A nanobody against NADH-quinone oxidoreductase subunit E

A tyrosine in a target loop, next to a phenylalanine, lay within reach of all three CDRs of the starting nanobody. The target was NADH-quinone oxidoreductase subunit E from a Gammaproteobacteria bacterium, and the binder was a 125-residue VHH. All structures and binding effects described here were computed, not measured.

Target sequence: MPNSEVIRDLVAACVGQVGAPVTALRKIVDTHGHIEDEHVRIVADVFNLSLADVRGIVSFYTDFRTSPRGRKHIRICQAEACQSVGSRALTKEMTAALGIELGETSDDHAVSLESVYCLGLCASGPCAMVNERTLVHATREELLTCAEPK

Starting binder sequence: QVQLVESGGGSVQAGGSLRLSCVASGDTFDVNLMGWFRQAPGKEREGVAALSIYLGRTYYADSVKGRFTVSLDNAKNTVYLQMNSLKPEDTALYYCAAAVRHRSLNIPPSTYLYWGQGTQVTVSA

The two are predicted to dock like this:
């Protein structure tokens, strides 16, 4: 890939840092938008981890997507406290309304739906995000109509 | 074995500023969340701020939003808490804490694995 040397340099700069592999993956997502197989190989090589180790990290942290986000990225809190105050129902409503599941992006790339965990606001649940905007007492209508791309 | 050492505490008049530092050393490879907590005499330890490496985001308790800023200097493996517009109510023993493999931003103190010994902040009226 034409950017492999840039990515490798970025990852190598993280050696010795707090949370080095997650730091590197976050920087890749921040600069490239998502994690590709070549990025996994570079991280594994630089940190002397197996491909399975790095894939395990990527799958555990839901923000480390392996496909691009939609222009409107909706995240719904899946923490148990939020589930008990309506996030489970909100999730079902949103998947039905958008025709996609958690972890998916619509075919036209307009919207994506993802899990997020405790944002510190579960007492005011259901909590959600639209791009970087955090919402409390979130509703289907609010999430569908919060339309500005970020 | 993660070691956390806080510094920068002290006495200051209301309205003043302090910057706390927390140097992290040891096996920091798996650390994903750095938090600042405080405990005033006779009160429970409470979360003040957190920084998630995974989310690339910070969290602040309502009582400190707009006044406190948490940041990480990767070159020094040091987490900072910049405290501005200090109030007597901010008087407390401040602790740095670290958690591993967590997806959440605001988690209970019981889930943080590593703790510093604390640094005292005293704010005079």
């Amino acid at each position: 890939m034409p950017n492999s040397e840039v990515i490798r340099d970025l990852v190598a700069a993280c050696v010795g840092q707090v949370g080095a592999p997650v730091t590197a993956l976050r920087k890749i997502v921040d600069t490239h938008g998502h994690i590709e197989d070549e990025h996994v190989r570079i991280v594994a090589d630089v940190f002397n981890l197996s491909l399975a180790d790095v894939r395990g990290i990527v799958s555990f942290y839901t923000d480390f997507r392996t496909s691009p986000r939609g222009r409107k990225h909706i995240r719904i809190c899946q923490a148990e406290a939020c589930q008990s105050v309506g996030s489970r129902a909100l999730t079902k409503e949103m998947t039905a309304a958008l025709g996609i599941e958690l972890g998916e992006t619509s075919d036209d790339h307009a919207v994506s739906l993802e899990s997020v965990y405790c944002l510190g606001l579960c007492a005011s649940g259901p909590c959600a995000m639209v791009n970087e905007r955090t919402l409390v007492h979130a509703t289907r209508e609010e999430l569908l109509t919060c339309a500005e791309p970020k | 074995q993660v070691q956390l050492v806080e510094s920068g505490g002290g006495s200051v008049q209301a309205g003043g500023s302090l910057r706390l530092s927390c140097v992290a050393s040891g096996d920091t490879f798996d650390v994903n969340l750095m938090g600042w907590f405080r405990q005033a005499p006779g009160k429970e330890r409470e979360g003040v701020a957190a920084l998630s490496i995974y989310l690339g985001r910070t969290y602040y308790a309502d009582s400190v939003k707009g006044r406190f800023t948490v940041s990480l200097d990767n070159a020094k493996n040091t987490v900072y808490l910049q405290m501005n517009s200090l109030k007597p109510e901010d008087t407390a023993l401040y602790y740095c804490a670290a958690a591993v493999r967590h997806r959440s931003l605001n988690i209970p103190p019981s889930t943080y694995l590593y703790w510093g010994q604390g640094t005292q902040v005293t704010v005079s009226a």

Numbering is sequential along each chain and follows no antibody scheme. The tyrosine was target Tyr61. At the start, the binder's CDR1 and nearby framework lay along target residues 16–21, CDR2 reached from target Val18 past Tyr61 to Glu132, and CDR3 met target Phe60, Tyr61, Tyr117 and Cys118. Each variant carried one binder substitution, made in the best design so far and compared with it.

For Ile53→Leu in CDR2, the model expected binding to rise. Isoleucine had touched target Val18, Val22 and Thr23, whereas leucine touched only Val18. Both suit a hydrophobic patch, and the contacts did not explain why the narrower footprint was preferred. Leu53 was carried forward.

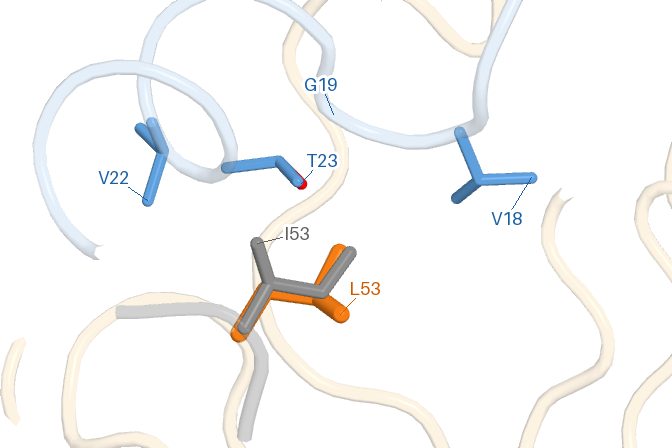
Ile53→Leu beside target Val18, Gly19, Val22 and Thr23, with the old side chain gray, the new one orange and target residues blue, as in all close-ups. Throughout, dashed lines are the polar contacts of just the one model drawn; a bond that most other predictions lack is treated as absent in the text.

Binding was evaluated for Tyr54→Gln in CDR2, which was predicted to hurt it badly. Tyrosine had rested against target Tyr61, Asp63 and Phe64 and hydrogen-bonded to Thr62 and Asp63, while its backbone bonded to Arg26. The glutamine variant could not be placed reliably on the target, so the cause was uncertain. Tyr54 stayed.

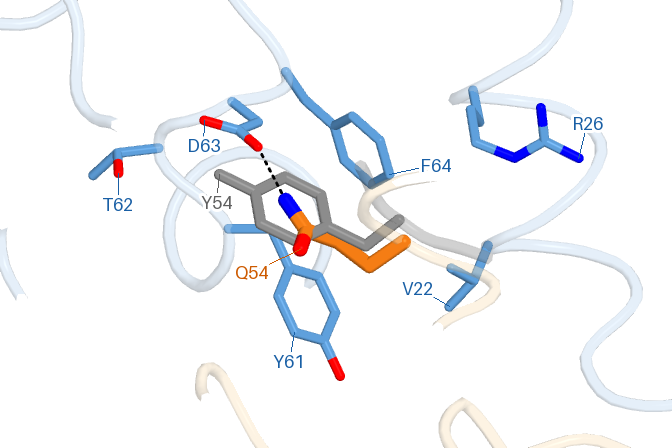
Tyr54→Gln with target Val22, Arg26, Tyr61, Thr62, Asp63 and Phe64.

The predicted outcome of Tyr54→Asn for engagement of the target was an improvement. Asparagine gave up target Thr62 but kept the contacts with Tyr61, Phe64 and Arg26, and it hydrogen-bonded to Asp63. In CDR3, binder Arg101 gained a backbone hydrogen bond to target Tyr61, while binder Arg103 and Ser104 lost contact with target Tyr61 and Tyr117, respectively. Since glutamine carries the same amide one carbon further out, the reach of the polar group probably mattered. Asn54 was carried forward.

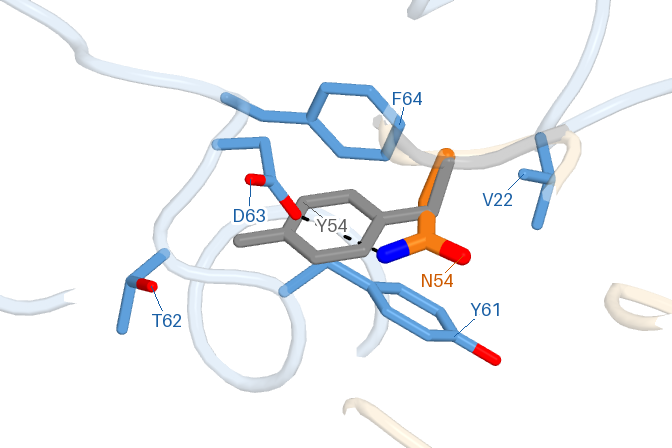
Tyr54→Asn with target Val22, Tyr61, Thr62, Asp63 and Phe64.

Once Leu105→Ile was introduced in CDR3, the modelled interaction persisted essentially unaltered. Both residues made a backbone-to-backbone hydrogen bond with target Cys118 and lay against target Leu119. The position appeared to accept either branching pattern in an aliphatic side chain of this size. Leu105 was retained.

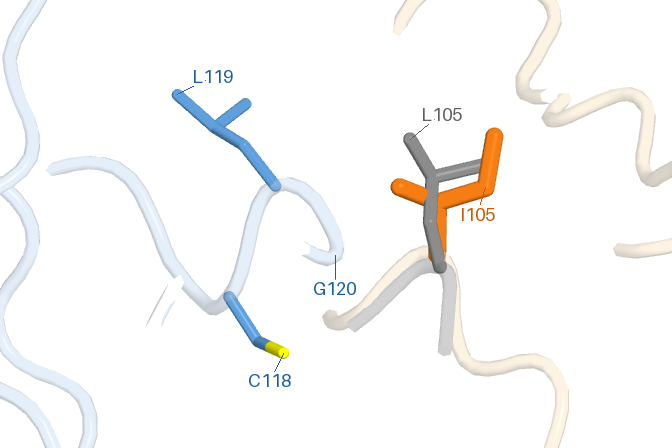
Leu105→Ile with target Cys118, Leu119 and Gly120.

For the binder in complex with the target, Asn106→Val in CDR3 was predicted to be an affinity-enhancing change. Asparagine had only touched target Gly120. Valine kept that contact and added a backbone-to-backbone hydrogen bond with target Cys118. A side chain branched at the β-carbon favors an extended backbone, which may have helped align this bond. Val106 was carried forward.

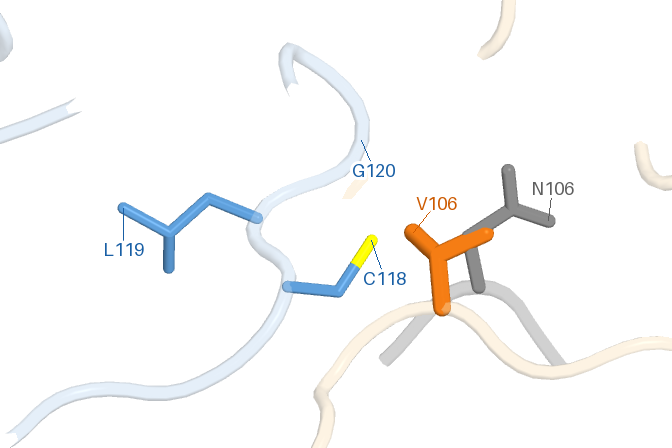
Asn106→Val with target Cys118, Leu119 and Gly120.

The modelled interaction made by the Thr28→Asp variant, in CDR1, lost much of its strength against the best design so far. Threonine had sat against target Val18, with its backbone bonded to that of target Gly19. With aspartate, no dependable complex emerged. A carboxylate may have been a poor neighbor for the nonpolar valine, although there were no contacts to confirm this. Thr28 stayed.

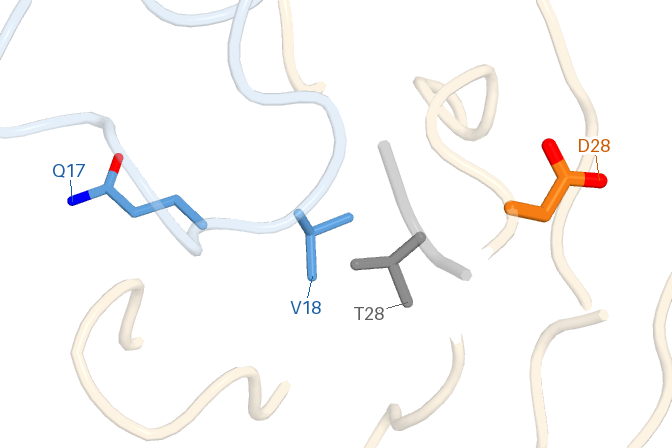
Thr28→Asp, overlaid on the earlier design's pose, with target Gln17 and Val18.

For Leu105→Tyr, the model expected binding to fall. Tyrosine touched target Cys118 but lost leucine's backbone bond to it, along with the contact with target Leu119. Binder Tyr59 and Val106 also came away from target Gly120. The ring was probably too bulky for a place where leucine and isoleucine had both fitted, and the substitution was dropped.

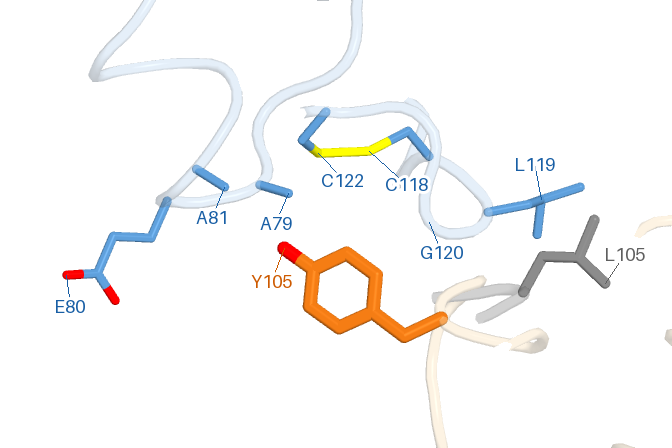
Leu105→Tyr with target Ala79, Glu80, Ala81, Cys118, Leu119, Gly120 and Cys122.

Binding was evaluated for Tyr59→Ile in CDR2, which hurt it in the prediction. Isoleucine still touched target Gly120, but CDR3 changed its hold. Binder Arg103 traded its hydrogen bond to target Tyr117 for one to the Phe60 backbone, binder Leu105 lost its bond to target Cys118, and binder Val106 left Gly120. The tyrosine ring may therefore have helped support CDR3, and it was kept.

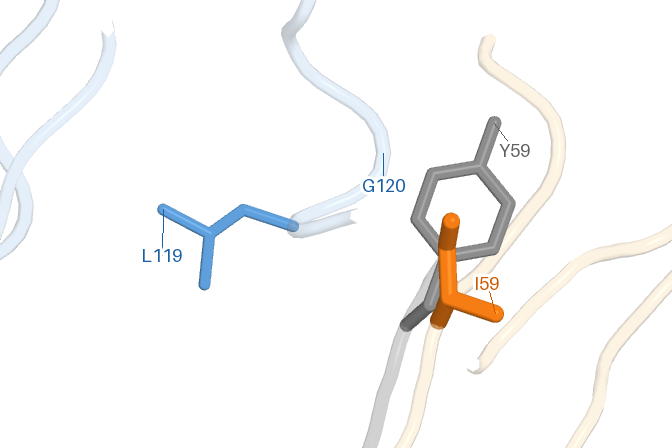
Tyr59→Ile with target Leu119 and Gly120.

The predicted outcome of Leu53→Ile, a return to the starting residue, was no real change. Isoleucine regained target Val22 and Thr23 in addition to Val18, without apparent benefit. Leucine's earlier advantage did not reappear now that the binder carried Asn54 and Val106, so it may have depended on the surrounding sequence. Leu53 remained.

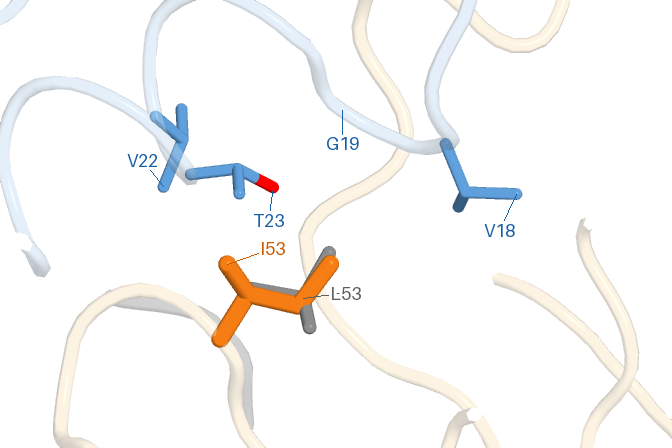
Leu53→Ile with target Val18, Gly19, Val22 and Thr23.

Once Arg101→Tyr was introduced in CDR3, the modelled interaction weakened sharply. Like arginine, tyrosine lay against target Phe60 and made a backbone hydrogen bond to target Tyr61. The only contact lost was between binder Leu105 and target Leu119, which hardly accounted for so large a drop. The missing positive charge or the stiffer side chain may have been responsible. Arg101 stayed.

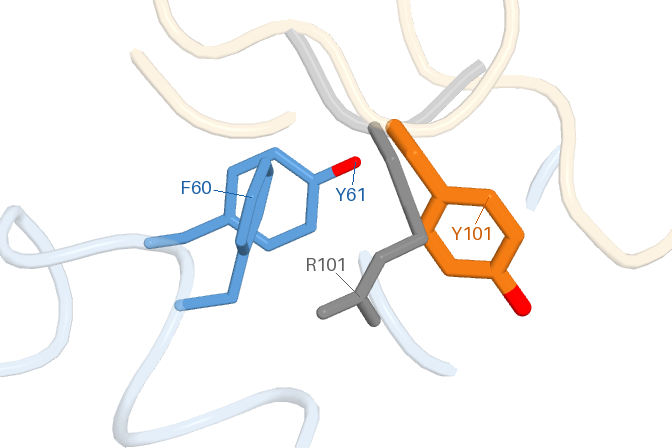
Arg101→Tyr with target Phe60 and Tyr61.

Phe29→Trp in CDR1 was predicted to be an affinity-neutral change for the complex. Phenylalanine had nestled among target Ala20, Pro21, Phe47 and Leu49, with a backbone bond to Ala20. Tryptophan kept Pro21 and Leu49 and exchanged the rest for target Asp53 and Ile57. Binder Leu53 shifted from target Val18 to Gly19 and Val22, and binder Met34 picked up Val18. Meanwhile, binder Asn54 lost target Arg26 and binder Asn74 lost target Gln17. The larger ring seemed to be accommodated by a rearrangement whose gains and losses cancelled, and Phe29 was retained.

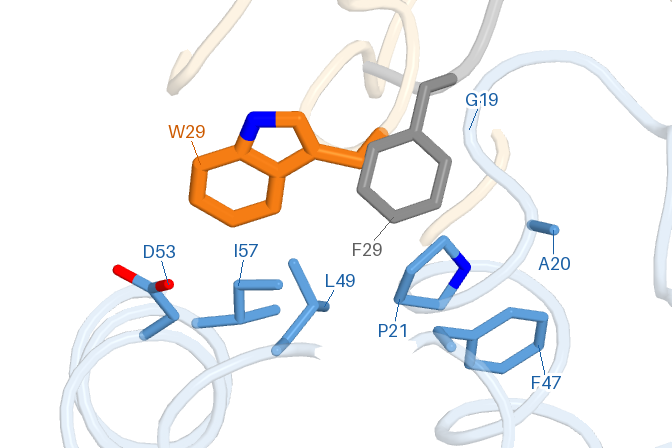
Phe29→Trp with target Gly19, Ala20, Pro21, Phe47, Leu49, Asp53 and Ile57.

The interaction made by the Thr28→Met variant was computed to be far weaker than that of the best design so far. The model found no convincing placement to compare with threonine's hold on target Val18 and Gly19. Methionine is uncharged, so charge alone could not explain both results at this position. Threonine's compact, β-branched shape may have been what the site needed, and it stayed.

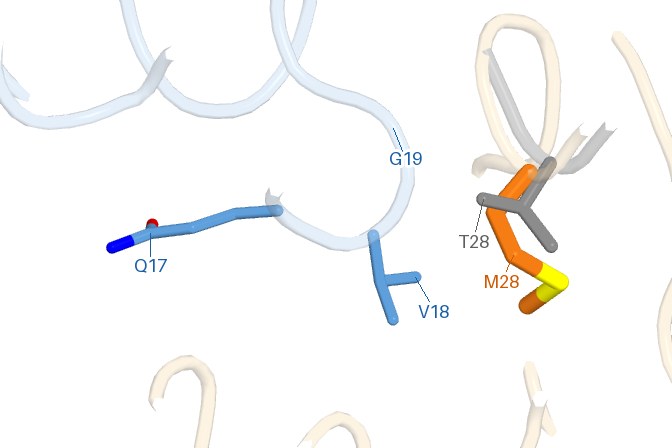
Thr28→Met with target Gln17, Val18 and Gly19.

For Arg103→Gly in CDR3, the model expected binding to drop. Arginine had lain against target Phe60 and Tyr117 and hydrogen-bonded to the latter, whereas glycine made no lasting contact. Binder Leu105 also lost its bond to target Cys118, and binder Tyr59 and Val106 left target Gly120. Removing the side chain probably both uncovered the aromatic rings and loosened the loop. Arg103 was kept.

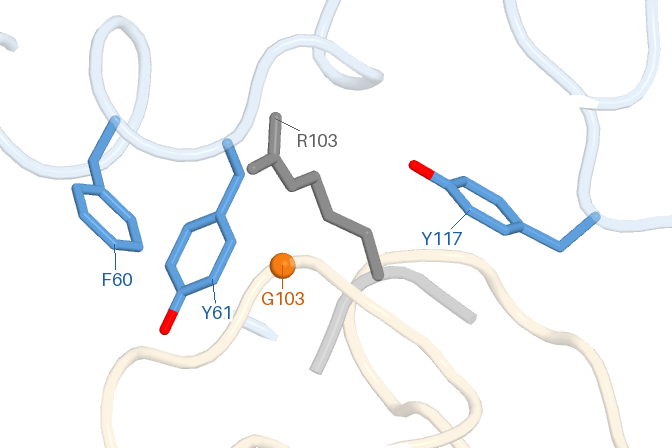
Arg103→Gly with target Phe60, Tyr61 and Tyr117.

Binding was evaluated for Asn54→Ile, which was predicted to harm it severely. Isoleucine touched target Val22, Tyr61, Asp63 and Phe64, but asparagine's hydrogen bonds to Asp63 and Arg26 were gone. Binder Asn32 stopped resting against target Tyr61, binder Leu55 left Asp63, and binder Arg57 lost its salt bridge to target Glu132. Nonpolar contact apparently could not replace hydrogen bonding in this partly charged spot. Asn54 stayed.

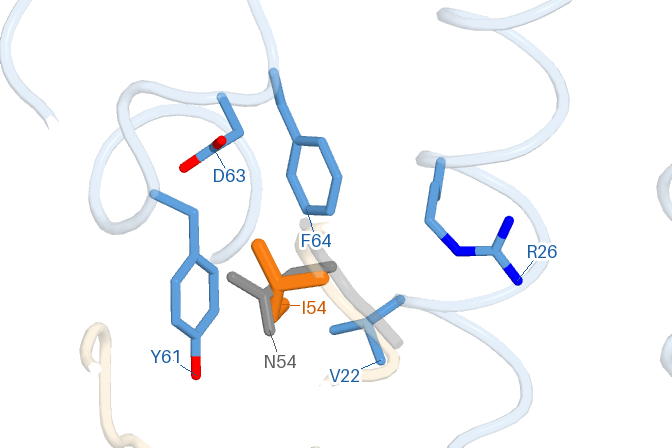
Asn54→Ile with target Val22, Arg26, Tyr61, Asp63 and Phe64.

The predicted outcome of Asn54→Gly for engagement of the target was a large loss. Glycine kept only the backbone bond to target Arg26. Binder Leu55 again left target Asp63, the salt bridge from binder Arg57 broke, and binder Arg101 came off target Phe60. Smallness alone was thus unlikely to be asparagine's advantage, since both it and tyrosine had touched the target's aromatic rings while also hydrogen-bonding nearby. Asn54 was retained.

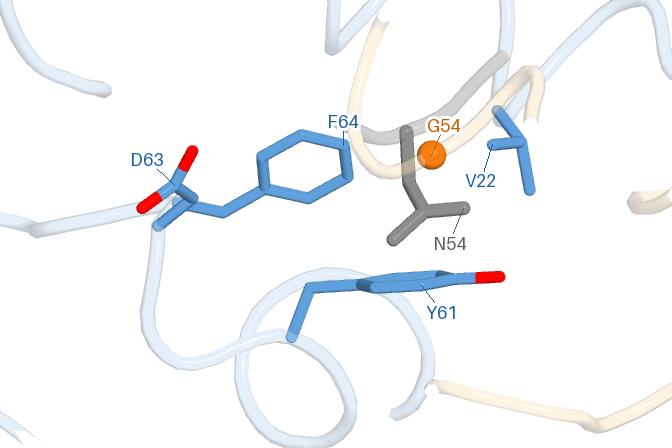
Asn54→Gly with target Val22, Tyr61, Asp63 and Phe64.

Once Arg57→Asp was introduced in CDR2, the modelled interaction weakened. Arginine had lain against target Met129 and formed a salt bridge with target Glu132. Aspartate, shorter and of the same charge as the glutamate, made no persistent contact. A new hydrogen bond from binder Arg103 to the backbone of target Phe60 apparently did not compensate, and Arg57 stayed.

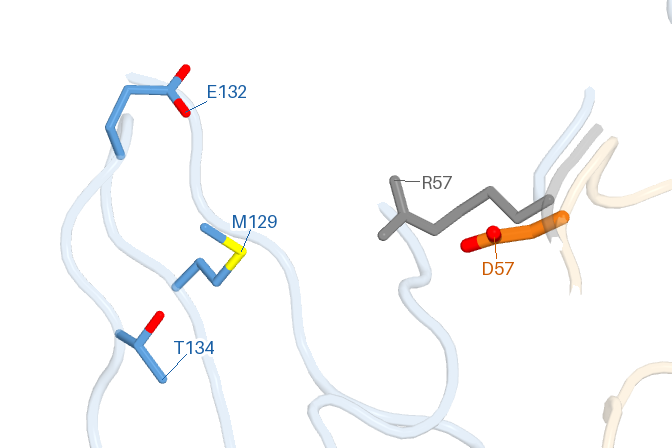
Arg57→Asp with target Met129, Glu132 and Thr134.

Arg101→Lys was predicted to be an affinity-neutral change. Lysine kept the contact with target Phe60 but lacked the backbone bond to target Tyr61. Tyrosine had kept that bond and fared far worse, so a long, flexible, positive side chain seemed to matter more than the bond did. Arg101 remained.

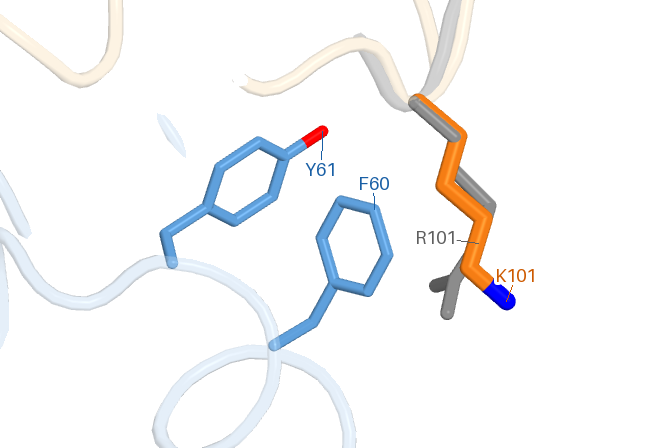
Arg101→Lys with target Phe60 and Tyr61.

The best design overall combined Ile53→Leu, Tyr54→Asn and Asn106→Val. It was predicted to bind far better than the start, and its interface was modelled with confidence.

Final binder sequence: QVQLVESGGGSVQAGGSLRLSCVASGDTFDVNLMGWFRQAPGKEREGVAALSLNLGRTYYADSVKGRFTVSLDNAKNTVYLQMNSLKPEDTALYYCAAAVRHRSLVIPPSTYLYWGQGTQVTVSA

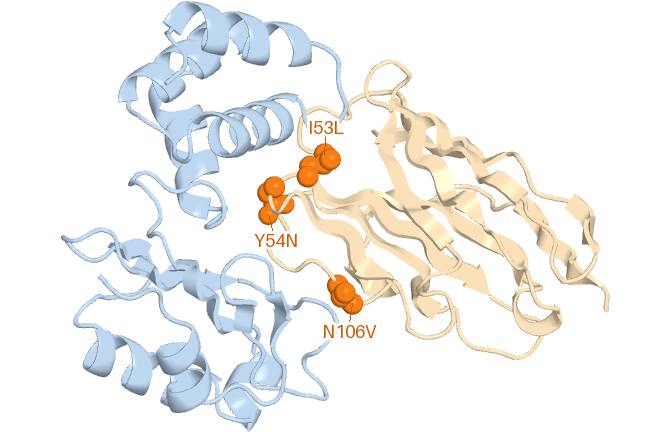
The whole final complex, with the target pale blue, the binder pale orange and the side chains that differ from the start as orange spheres.

For this target, the predictions favored a short polar side chain at binder position 54, where asparagine touched target Tyr61 and Phe64 and bonded to Asp63. They favored threonine at binder position 28 against target Val18 and Gly19, with phenylalanine or tryptophan at 29 and leucine or isoleucine at 53. Long, positive side chains suited three binder positions: arginine at 57 facing target Glu132, arginine or lysine at 101 against target Phe60, and arginine at 103 against target Phe60 and Tyr117. Along target Cys118 to Gly120, the preference was for leucine or isoleucine at binder position 105 and valine at 106, both bonded to the Cys118 backbone, with tyrosine alongside at 59.

The predictions argued most strongly against aspartate or methionine at binder position 28, glutamine, isoleucine or glycine at 54, and tyrosine at 101. They also disfavored aspartate at 57, isoleucine at 59, glycine at 103 and tyrosine at 105, the last three of which all disturbed the hold of CDR3 on target Cys118 and Gly120.